# A nanobody against a Rhizobium ACT domain-containing protein

Target, an ACT domain-containing protein from Rhizobium ruizarguesonis: MVGVILKRQHGEYAIAQLPVLSPIPSWCDGDGFVSVSRGADELSVICLKNRVPARVTSEGDWACFKLEGPISPNESGSIHSIVGQVAENGIEVFVVSTFGGEYIFVRNRDAAASIDCLMAAGHHVT

Starting nanobody, numbered sequentially rather than by an antibody scheme: EVQLVESGGGLVQPGGSLRLSCAASGVTLPVIIAGWFRQAPGKGREFVATHFRVDGADRTNYADSVKGRFTISRDNAGNSVYLQMNSLRAEDTAVYYCLFVLDGPRPDEPLERYWGQGTQVTVSS

Structure prediction before any mutation:
């Protein structure tokens, strides 16, 4: 199996919840990864934790890894395989997919264990 | 301009040894992964070994087919990578390519991958 490269993103992330009809908050924009999802029941925002106002319902301390693709660009890496390897070790994990790639989130307290299991599976974490 | 030059390939009998070297020039950013891939005729390029750093520690990774026979190493500056190949077999016959992966100049820039031109290893009686 060809391993992938995962690049740890700086900082700690939070998932914030806003009412579904809320305007996209200006406080979420800035450095790092930002994701805004409007579902049927909520507006959900992922961004650096320090930008989330204290009165906004949020769940932090997520570490973020950017999938940089296979070490060899002529091969593919499976995001499902990566998530499965982390989850098999009892680690809570979720993914946000974008046009340009995937971002993988684990609890900050689980970041070291996630790195260890990913490297044991043949991946490279930088 | 980053350039990688492999050397040390050649013809060797089964059970023999070779040591491959890859020297990089023009490297101005940190080399975060260095490694070796190989390509046999009519096949895709296959992973052999990597040497990389995580949290300040050096790590190595090997394809199952070479574990215990091949050893990857780097010099202290990280501008050269080596592959010691022992107990060579006919199925190790391939062109061997070195790979360097460099960090980008800023945190939001993608990693840069550089490949050598390859060195032929032939294991034949």
């Amino acid at each position: 199996m060809v391993g992938v490269i995962l690049k740890r993103q700086h900082g700690e992330y939070a998932i914030a919840q806003l009412p579904v009809l809320s305007p996209i908050p200006s406080w979420c924009d800035g450095d790092g990864f930002v994701s805004v999802s409007r579902g049927a029941d909520e507006l959900s925002v992922i961004c650096l934790k320090n930008r989330v106002p204290a009165r906004v319902t949020s769940e932090g301390d997520w570490a973020c890894f950017k999938l940089e693709g296979p070490i060899s660009p002529n091969e593919s890496g499976s995001i499902h395989s990566i998530v499965g390897q982390v989850a098999e070790n009892g680690i809570e994990v979720f993914v946000v997919s974008t046009f340009g790639g995937e971002y993988i989130f684990v609890r900050n307290r689980d970041a070291a264990a996630s790195i260890d299991c990913l490297m044991a599976a043949g991946h490279h974490v930088t | 301009e980053v350039q990688l030059v492999e050397s040390g390939g050649g013809l060797v009998q089964p059970g023999g040894s070779l040591r491959l070297s890859c020297a990089a020039s023009g490297v101005t950013l940190p080399v975060i992964i260095a490694g070796w891939f190989r390509q046999a005729p009519g096949k895709g390029r296959e992973f052999v070994a990597t040497h990389f750093r995580v949290d300040g520690a050096d790590r190595t990774n090997y394809a199952d087919s070479v574990k215990g026979r091949f050893t990857i190493s780097r010099d202290n500056a990280g501008n050269s990578v080596y592959l010691q190949m022992n107990s060579l077999r006919a199925e190790d016959t391939a062109v061997y390519y070195c790979l360097f992966v460099l960090d980008g100049p800023r945190p939001d820039e993608p990693l840069e991958r550089y490949w050598g031109q390859g060195t032929q290893v032939t294991v034949s009686s």

All structures and binding outcomes here are predicted by a model, and none is measured in an assay.

## CDR3 and CDR1 along the target's strands

D103I, in CDR3, ranks far worse than the starting design, which serves as the template. D103 forms a salt bridge with target K7, and with isoleucine there the model cannot place the nanobody reliably. A hydrocarbon side chain cannot pair with the lysine's charge, so the bridge is probably an important anchor.

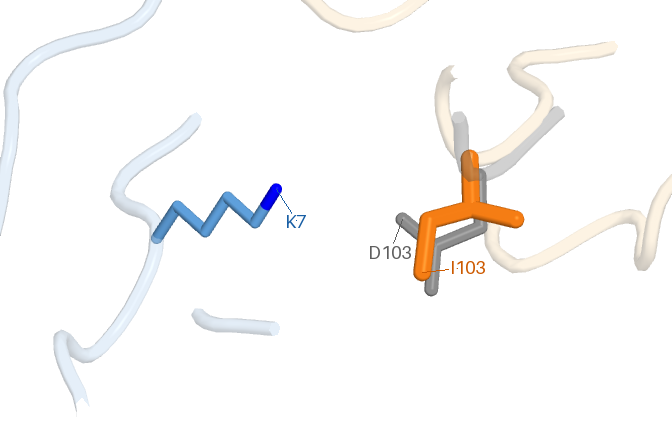
D103I beside target K7, with the old side chain in gray, the new one in orange and target residues in blue. Each close-up shows one of several predicted models, with close polar atoms joined by dashes; the text follows the consensus of the predictions, so the two can differ.

I33V/L111S/E112P is predicted to be deleterious. In CDR1, I33 rests against target I5, I71, H124 and T126, while the shorter valine reaches only I5 and H124. In CDR3, L111 lies against target I5 and E68, whereas serine offers just a backbone hydrogen bond to E68. Neither residue at binder position 112 holds a steady contact. Thinner hydrophobic packing is a plausible cause, though the mutations cannot be judged separately.

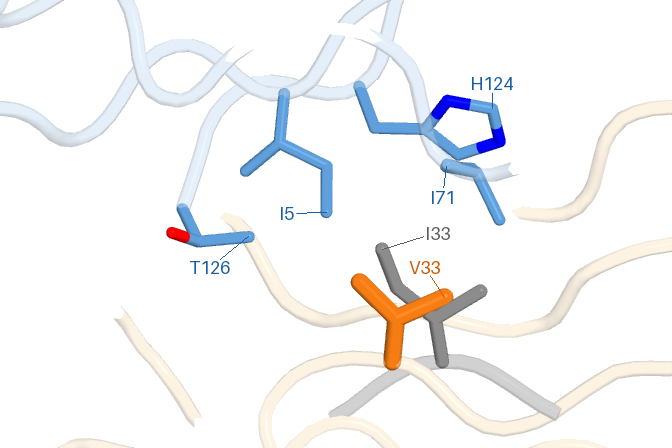
I33V with target I5, I71, H124 and T126.

L111K alone ranks much worse and yields no dependable pose. Lysine might seem a good partner for target E68, but the leucine also covers target I5, and target K7 is nearby. A charged tip probably suits this partly nonpolar spot poorly.

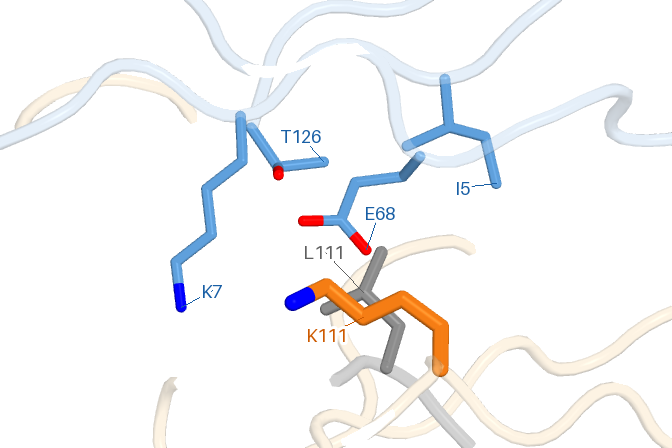
L111K with target I5, K7, E68 and T126.

## CDR2 and the binder's R113

F52L/V54Y/R113Y ranks worse than the template. In CDR2, L52 keeps the phenylalanine's contact with target M119 but loses H124, and Y54 lies against target T126 instead of M119. In CDR3, R113 hydrogen bonds to the backbone of target E68, P70 and I71 and leans on P73; tyrosine trades all this for packing on target I5. Hydrogen bonds appear from binder N61 to target H124 and from the backbone of binder E109 to target K7, but apparently do not compensate.

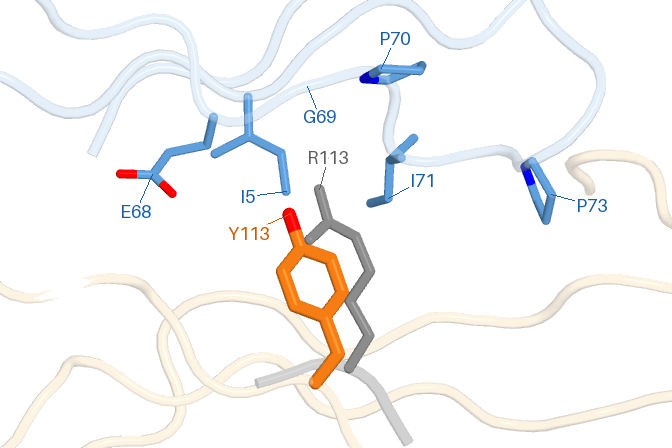
R113Y with target I5, E68, G69, P70, I71 and P73.

R113P is predicted to be strongly deleterious, and the complex has no reliable pose. Arginine's guanidinium group can donate hydrogen bonds to several backbone carbonyls at once. Proline donates none and also constrains the binder's own backbone, and either effect could explain the result.

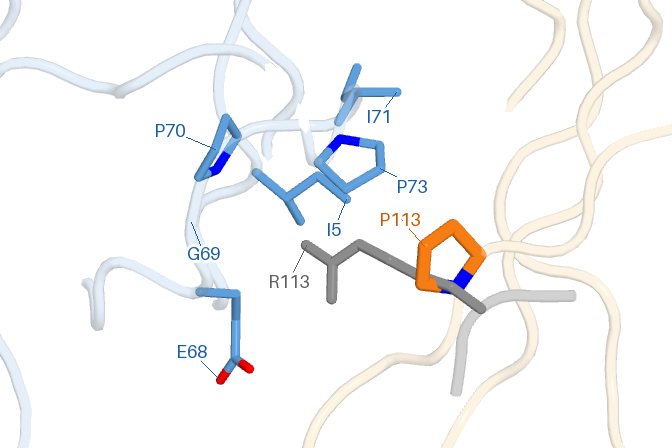
R113P with target I5, E68, G69, P70, I71 and P73.

V54G/A57I/R113Q also ranks far worse, with the binder's placement uncertain. Glycine removes the side chain that meets target M119, and glutamine is shorter than arginine and uncharged. Binder A57 has no steady contact to lose. The loss at 113 may matter again, but the CDR2 mutations could contribute.

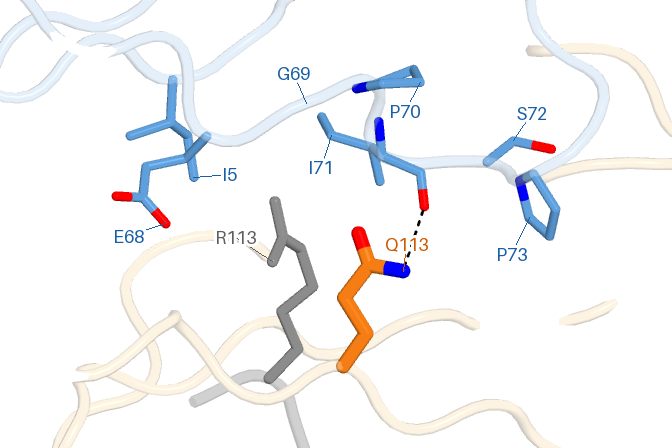
R113Q with target I5, E68, G69, P70, I71, S72 and P73.

For T50N, in CDR2, the prediction is strongly deleterious. T50 both hydrogen bonds to target H124 and packs against it, and the asparagine variant cannot be docked with confidence. Since asparagine can also form hydrogen bonds, threonine's compact, branched shape seems to matter along with its polarity.

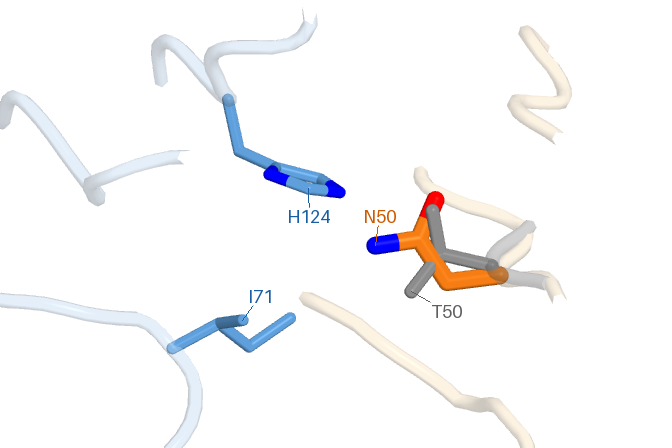
T50N with target I71 and H124, the variant laid onto the earlier design's pose.

## Binder position 110 and target K66

P110T, in CDR3, is predicted to be beneficial and becomes the template. Proline only grazes target E68, while threonine hydrogen bonds to target K66. Nearby, binder D108 now packs against target Q9 and hydrogen bonds to both the side chain and backbone of H10. Binder L111 loses its packing with target I5, and binder W115 with target S72. Removing the rigid proline may let CDR3 settle against the target's Q9–H10 loop.

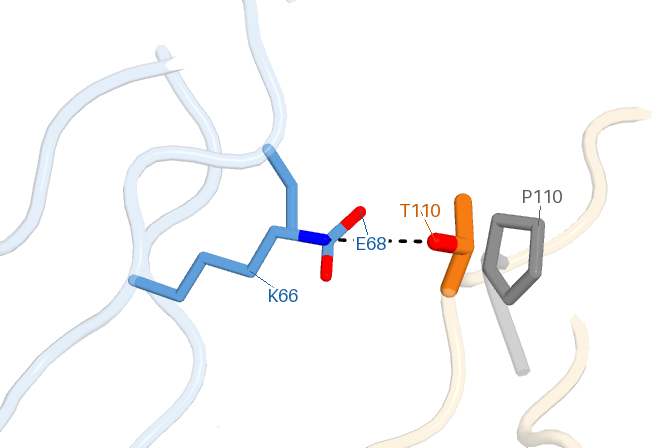
P110T with target K66 and E68.

I32V/R53S/T110R ranks better still, and all three mutations pass into the template. V32 in CDR1 rests on target T126 as isoleucine does, and S53 in CDR2, like arginine, only brushes target V125 and T126. R110 gives up the hydrogen bond to target K66 and makes only slight contact with K66 and E68. These contacts do not explain the gain, but they suggest that the K66 bond is dispensable.

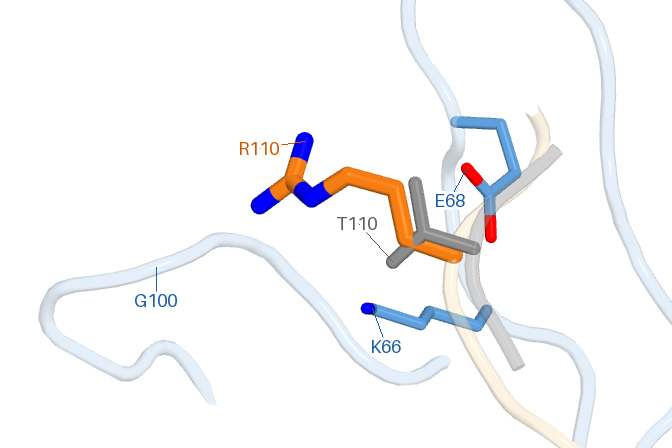
T110R with target K66, E68 and G100.

## The target's K7–H10 segment and its surroundings

F52L/D55G/D108S ranks far below the new template. L52 again keeps target M119 and loses H124, and binder V54 slips off M119. G55 drops the aspartate's faint contact with target I115, and S108 holds neither Q9 nor H10 of the target. With CDR2 and CDR3 both losing contacts, no one mutation can be blamed.

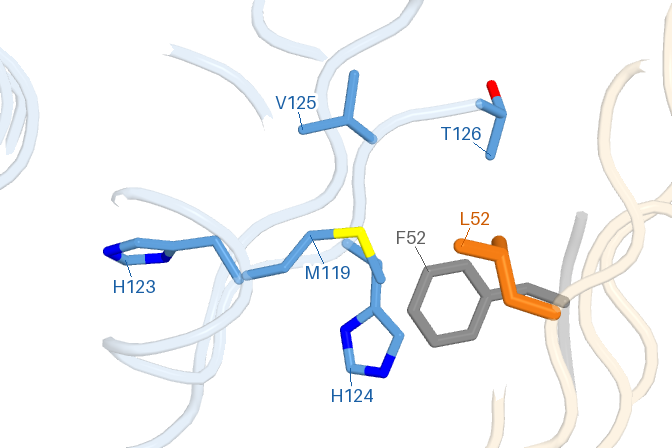
F52L with target M119, H123, H124, V125 and T126.

L111E is predicted to be highly deleterious. In this template, L111 packs against target K7 and E68 and makes a backbone hydrogen bond to E68. Glutamate keeps that bond and the K7 packing, and adds a hydrogen bond to target T126, but it puts a negative charge close to E68. Binder D108 also loses its hold on target Q9 and the H10 backbone. Repulsion probably contributes, and since lysine also fares badly, the site appears to prefer an uncharged, hydrophobic residue.

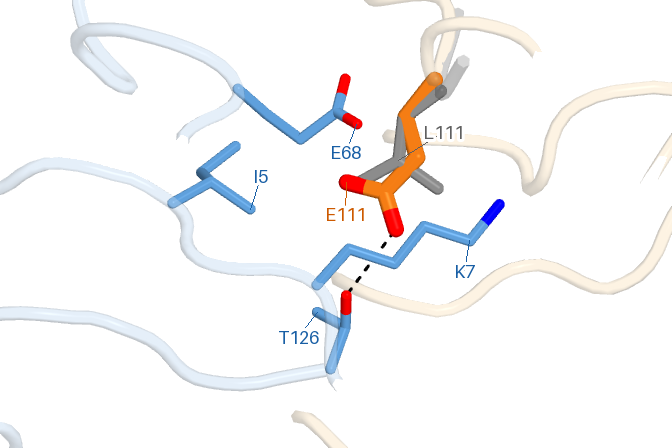
L111E with target I5, K7, E68 and T126.

D103E/D108G/R110P ranks much worse. E103 keeps the negative charge yet loses the salt bridge to target K7, suggesting that side-chain length matters too. G108 exchanges the contacts with target Q9 and H10 for a backbone hydrogen bond to target K66, and P110 just skims target E68. Binder E109 also loses its backbone bond to K7. Much of CDR3's polar attachment disappears together, so each mutation's share is unknown.

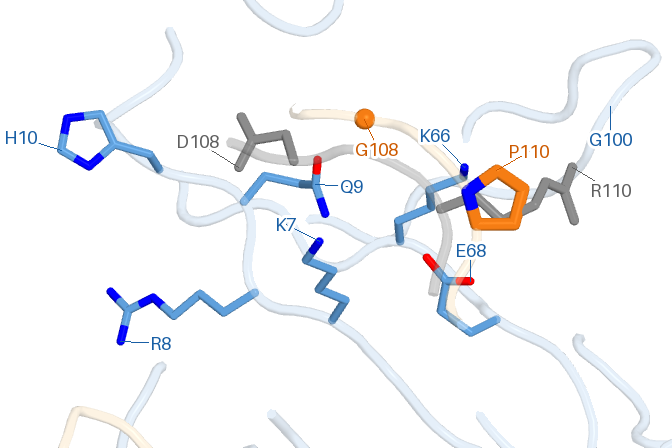
D108G and R110P with target K7, R8, Q9, H10, K66, E68 and G100.

P107Y, in CDR3, ranks worse. The proline makes only glancing contact with target H10 and the tyrosine has no steady partner, but neighboring D108 loses its contacts with target Q9 and the H10 backbone. P107 may serve mainly to shape the loop that presents D108.

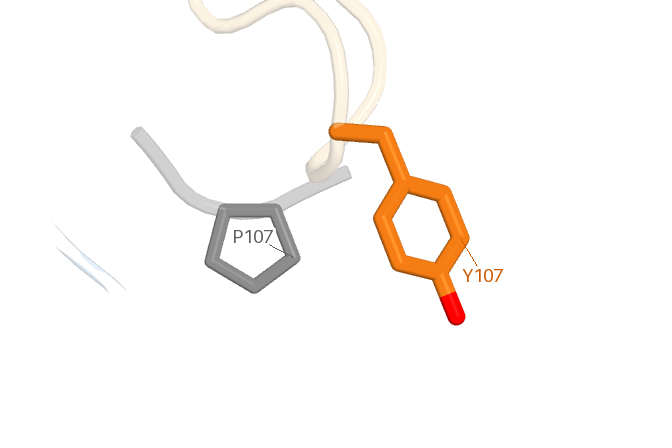
P107Y, with the old binder laid onto the new pose and no target residue close enough to be drawn.

D108H on its own is predicted to be strongly deleterious. Histidine hydrogen bonds to target Q9 and packs against target G32, but loses the aspartate's bonds to H10. Even a new salt bridge between binder D55 and target R8 does not offset this. A small carboxylate seems better suited than a ring to accepting hydrogen bonds from this loop.

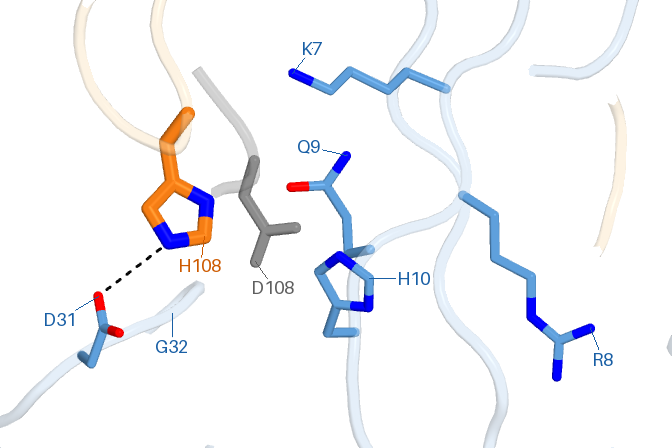
D108H with target K7, R8, Q9, H10, D31 and G32.

D55M/D108S/E109Y ranks far worse. M55 brushes target R8 instead of I115, and Y109 preserves the backbone hydrogen bond to target K7, which needs no particular side chain. S108 again has no steady contact. Framework residues F47 and W115 gain packing with target V2 and S72, respectively. The loss of D108 is a likely cause, although it is not isolated here.

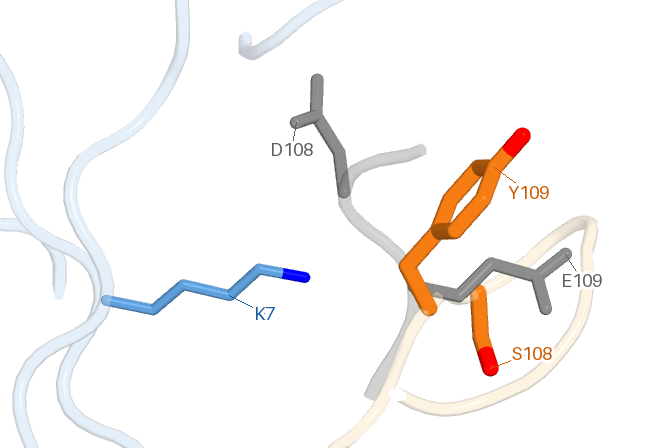
D108S and E109Y with target K7, the old binder laid onto the new pose.

## Target H124 and the backbone around P70

T50H/V54F/R113M is predicted to be severely deleterious and gives no trustworthy pose. Larger rings replace the compact side chains that meet target H124 and M119. Methionine is long, but cannot make the hydrogen bonds that R113 forms in this template with the backbone of target E68, G69 and P70. Crowding, lost bonds or both could be responsible.

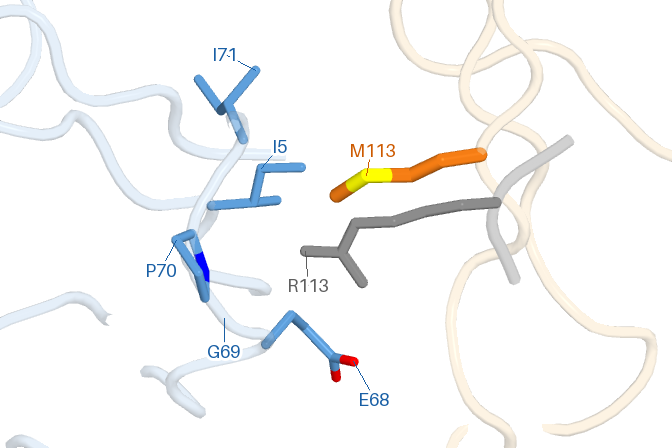
R113M with target I5, E68, G69, P70 and I71.

T50I/L99Q/R113K likewise ranks far worse. I50 is branched like threonine but lacks the hydroxyl, and it loses contact with target H124. In CDR3, polar Q99 only grazes target I71, against which leucine packs. K113 retains the positive charge but bonds only to the backbone of target P70, which suggests that charge alone does not reproduce arginine's network.

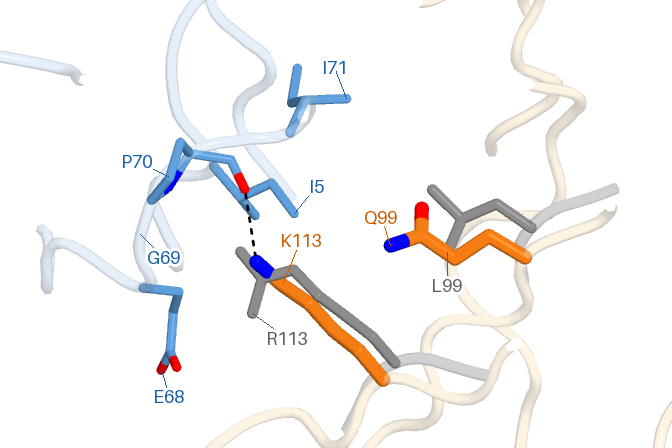
R113K and L99Q with target I5, E68, G69, P70 and I71.

## Binder position 108 and target H10

D108T ranks much worse than the template. Threonine makes no steady contact, so the packing against target Q9 and the hydrogen bonds to H10 are gone, although binder I33 regains target I71. Together with D108H, this single mutation suggests that the site favors aspartate's reach and charge over polarity in general.

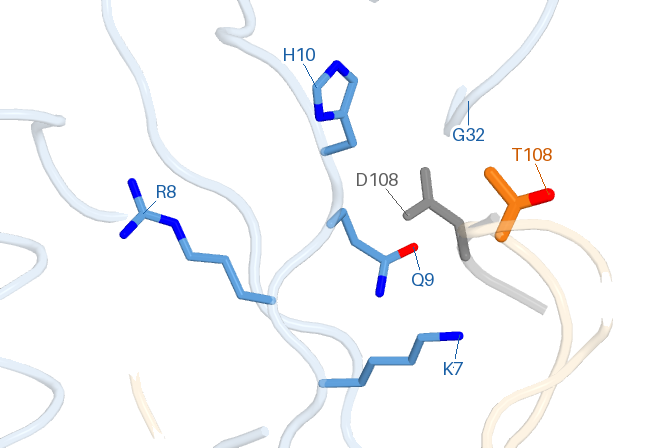
D108T with target K7, R8, Q9, H10 and G32.

## What this target wants from a binder

The best design carries I32V/R53S/P110R. It ranks far better than the start, and its interface is predicted with moderate confidence.

Final nanobody: EVQLVESGGGLVQPGGSLRLSCAASGVTLPVVIAGWFRQAPGKGREFVATHFSVDGADRTNYADSVKGRFTISRDNAGNSVYLQMNSLRAEDTAVYYCLFVLDGPRPDERLERYWGQGTQVTVSS

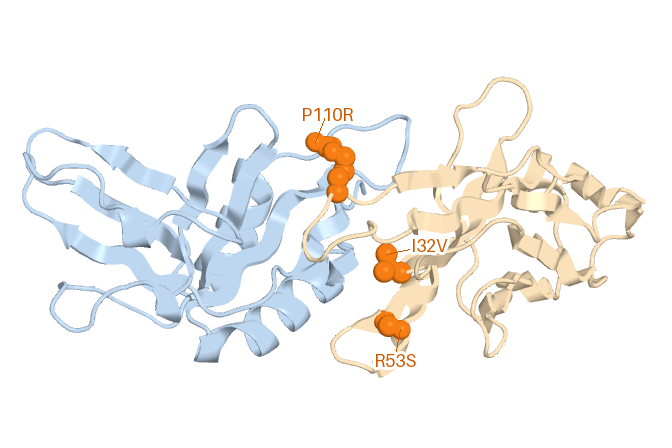
The whole final complex, with the target in pale blue, the binder in pale orange and side chains that differ from the start as orange spheres.

The predictions favor a CDR3 with closely matched polar groups: D103 paired with target K7, D108 against target Q9 and H10, and R113 bonded to the backbone of target E68, G69 and P70. Between them, position 111 favors a hydrophobic leucine against target K7 and E68. Proline appears useful at binder position 107, while threonine ranks better than proline at 110, where the best design has arginine.

In CDR2, the predictions favor a small hydroxyl-bearing T50 against target H124. Nonpolar binder side chains cover much of the rest: F52 on target M119 and H124, V54 on M119, I33 on I5, H124 and T126, and L99 on I71. Support for these four is weaker, because each changes only alongside other mutations.

The predictions argue against a charge of either sign at binder position 111, and against replacing T50, D103, D108 or R113, even with similar residues. New contacts elsewhere do not make up for losing these in any variant tried.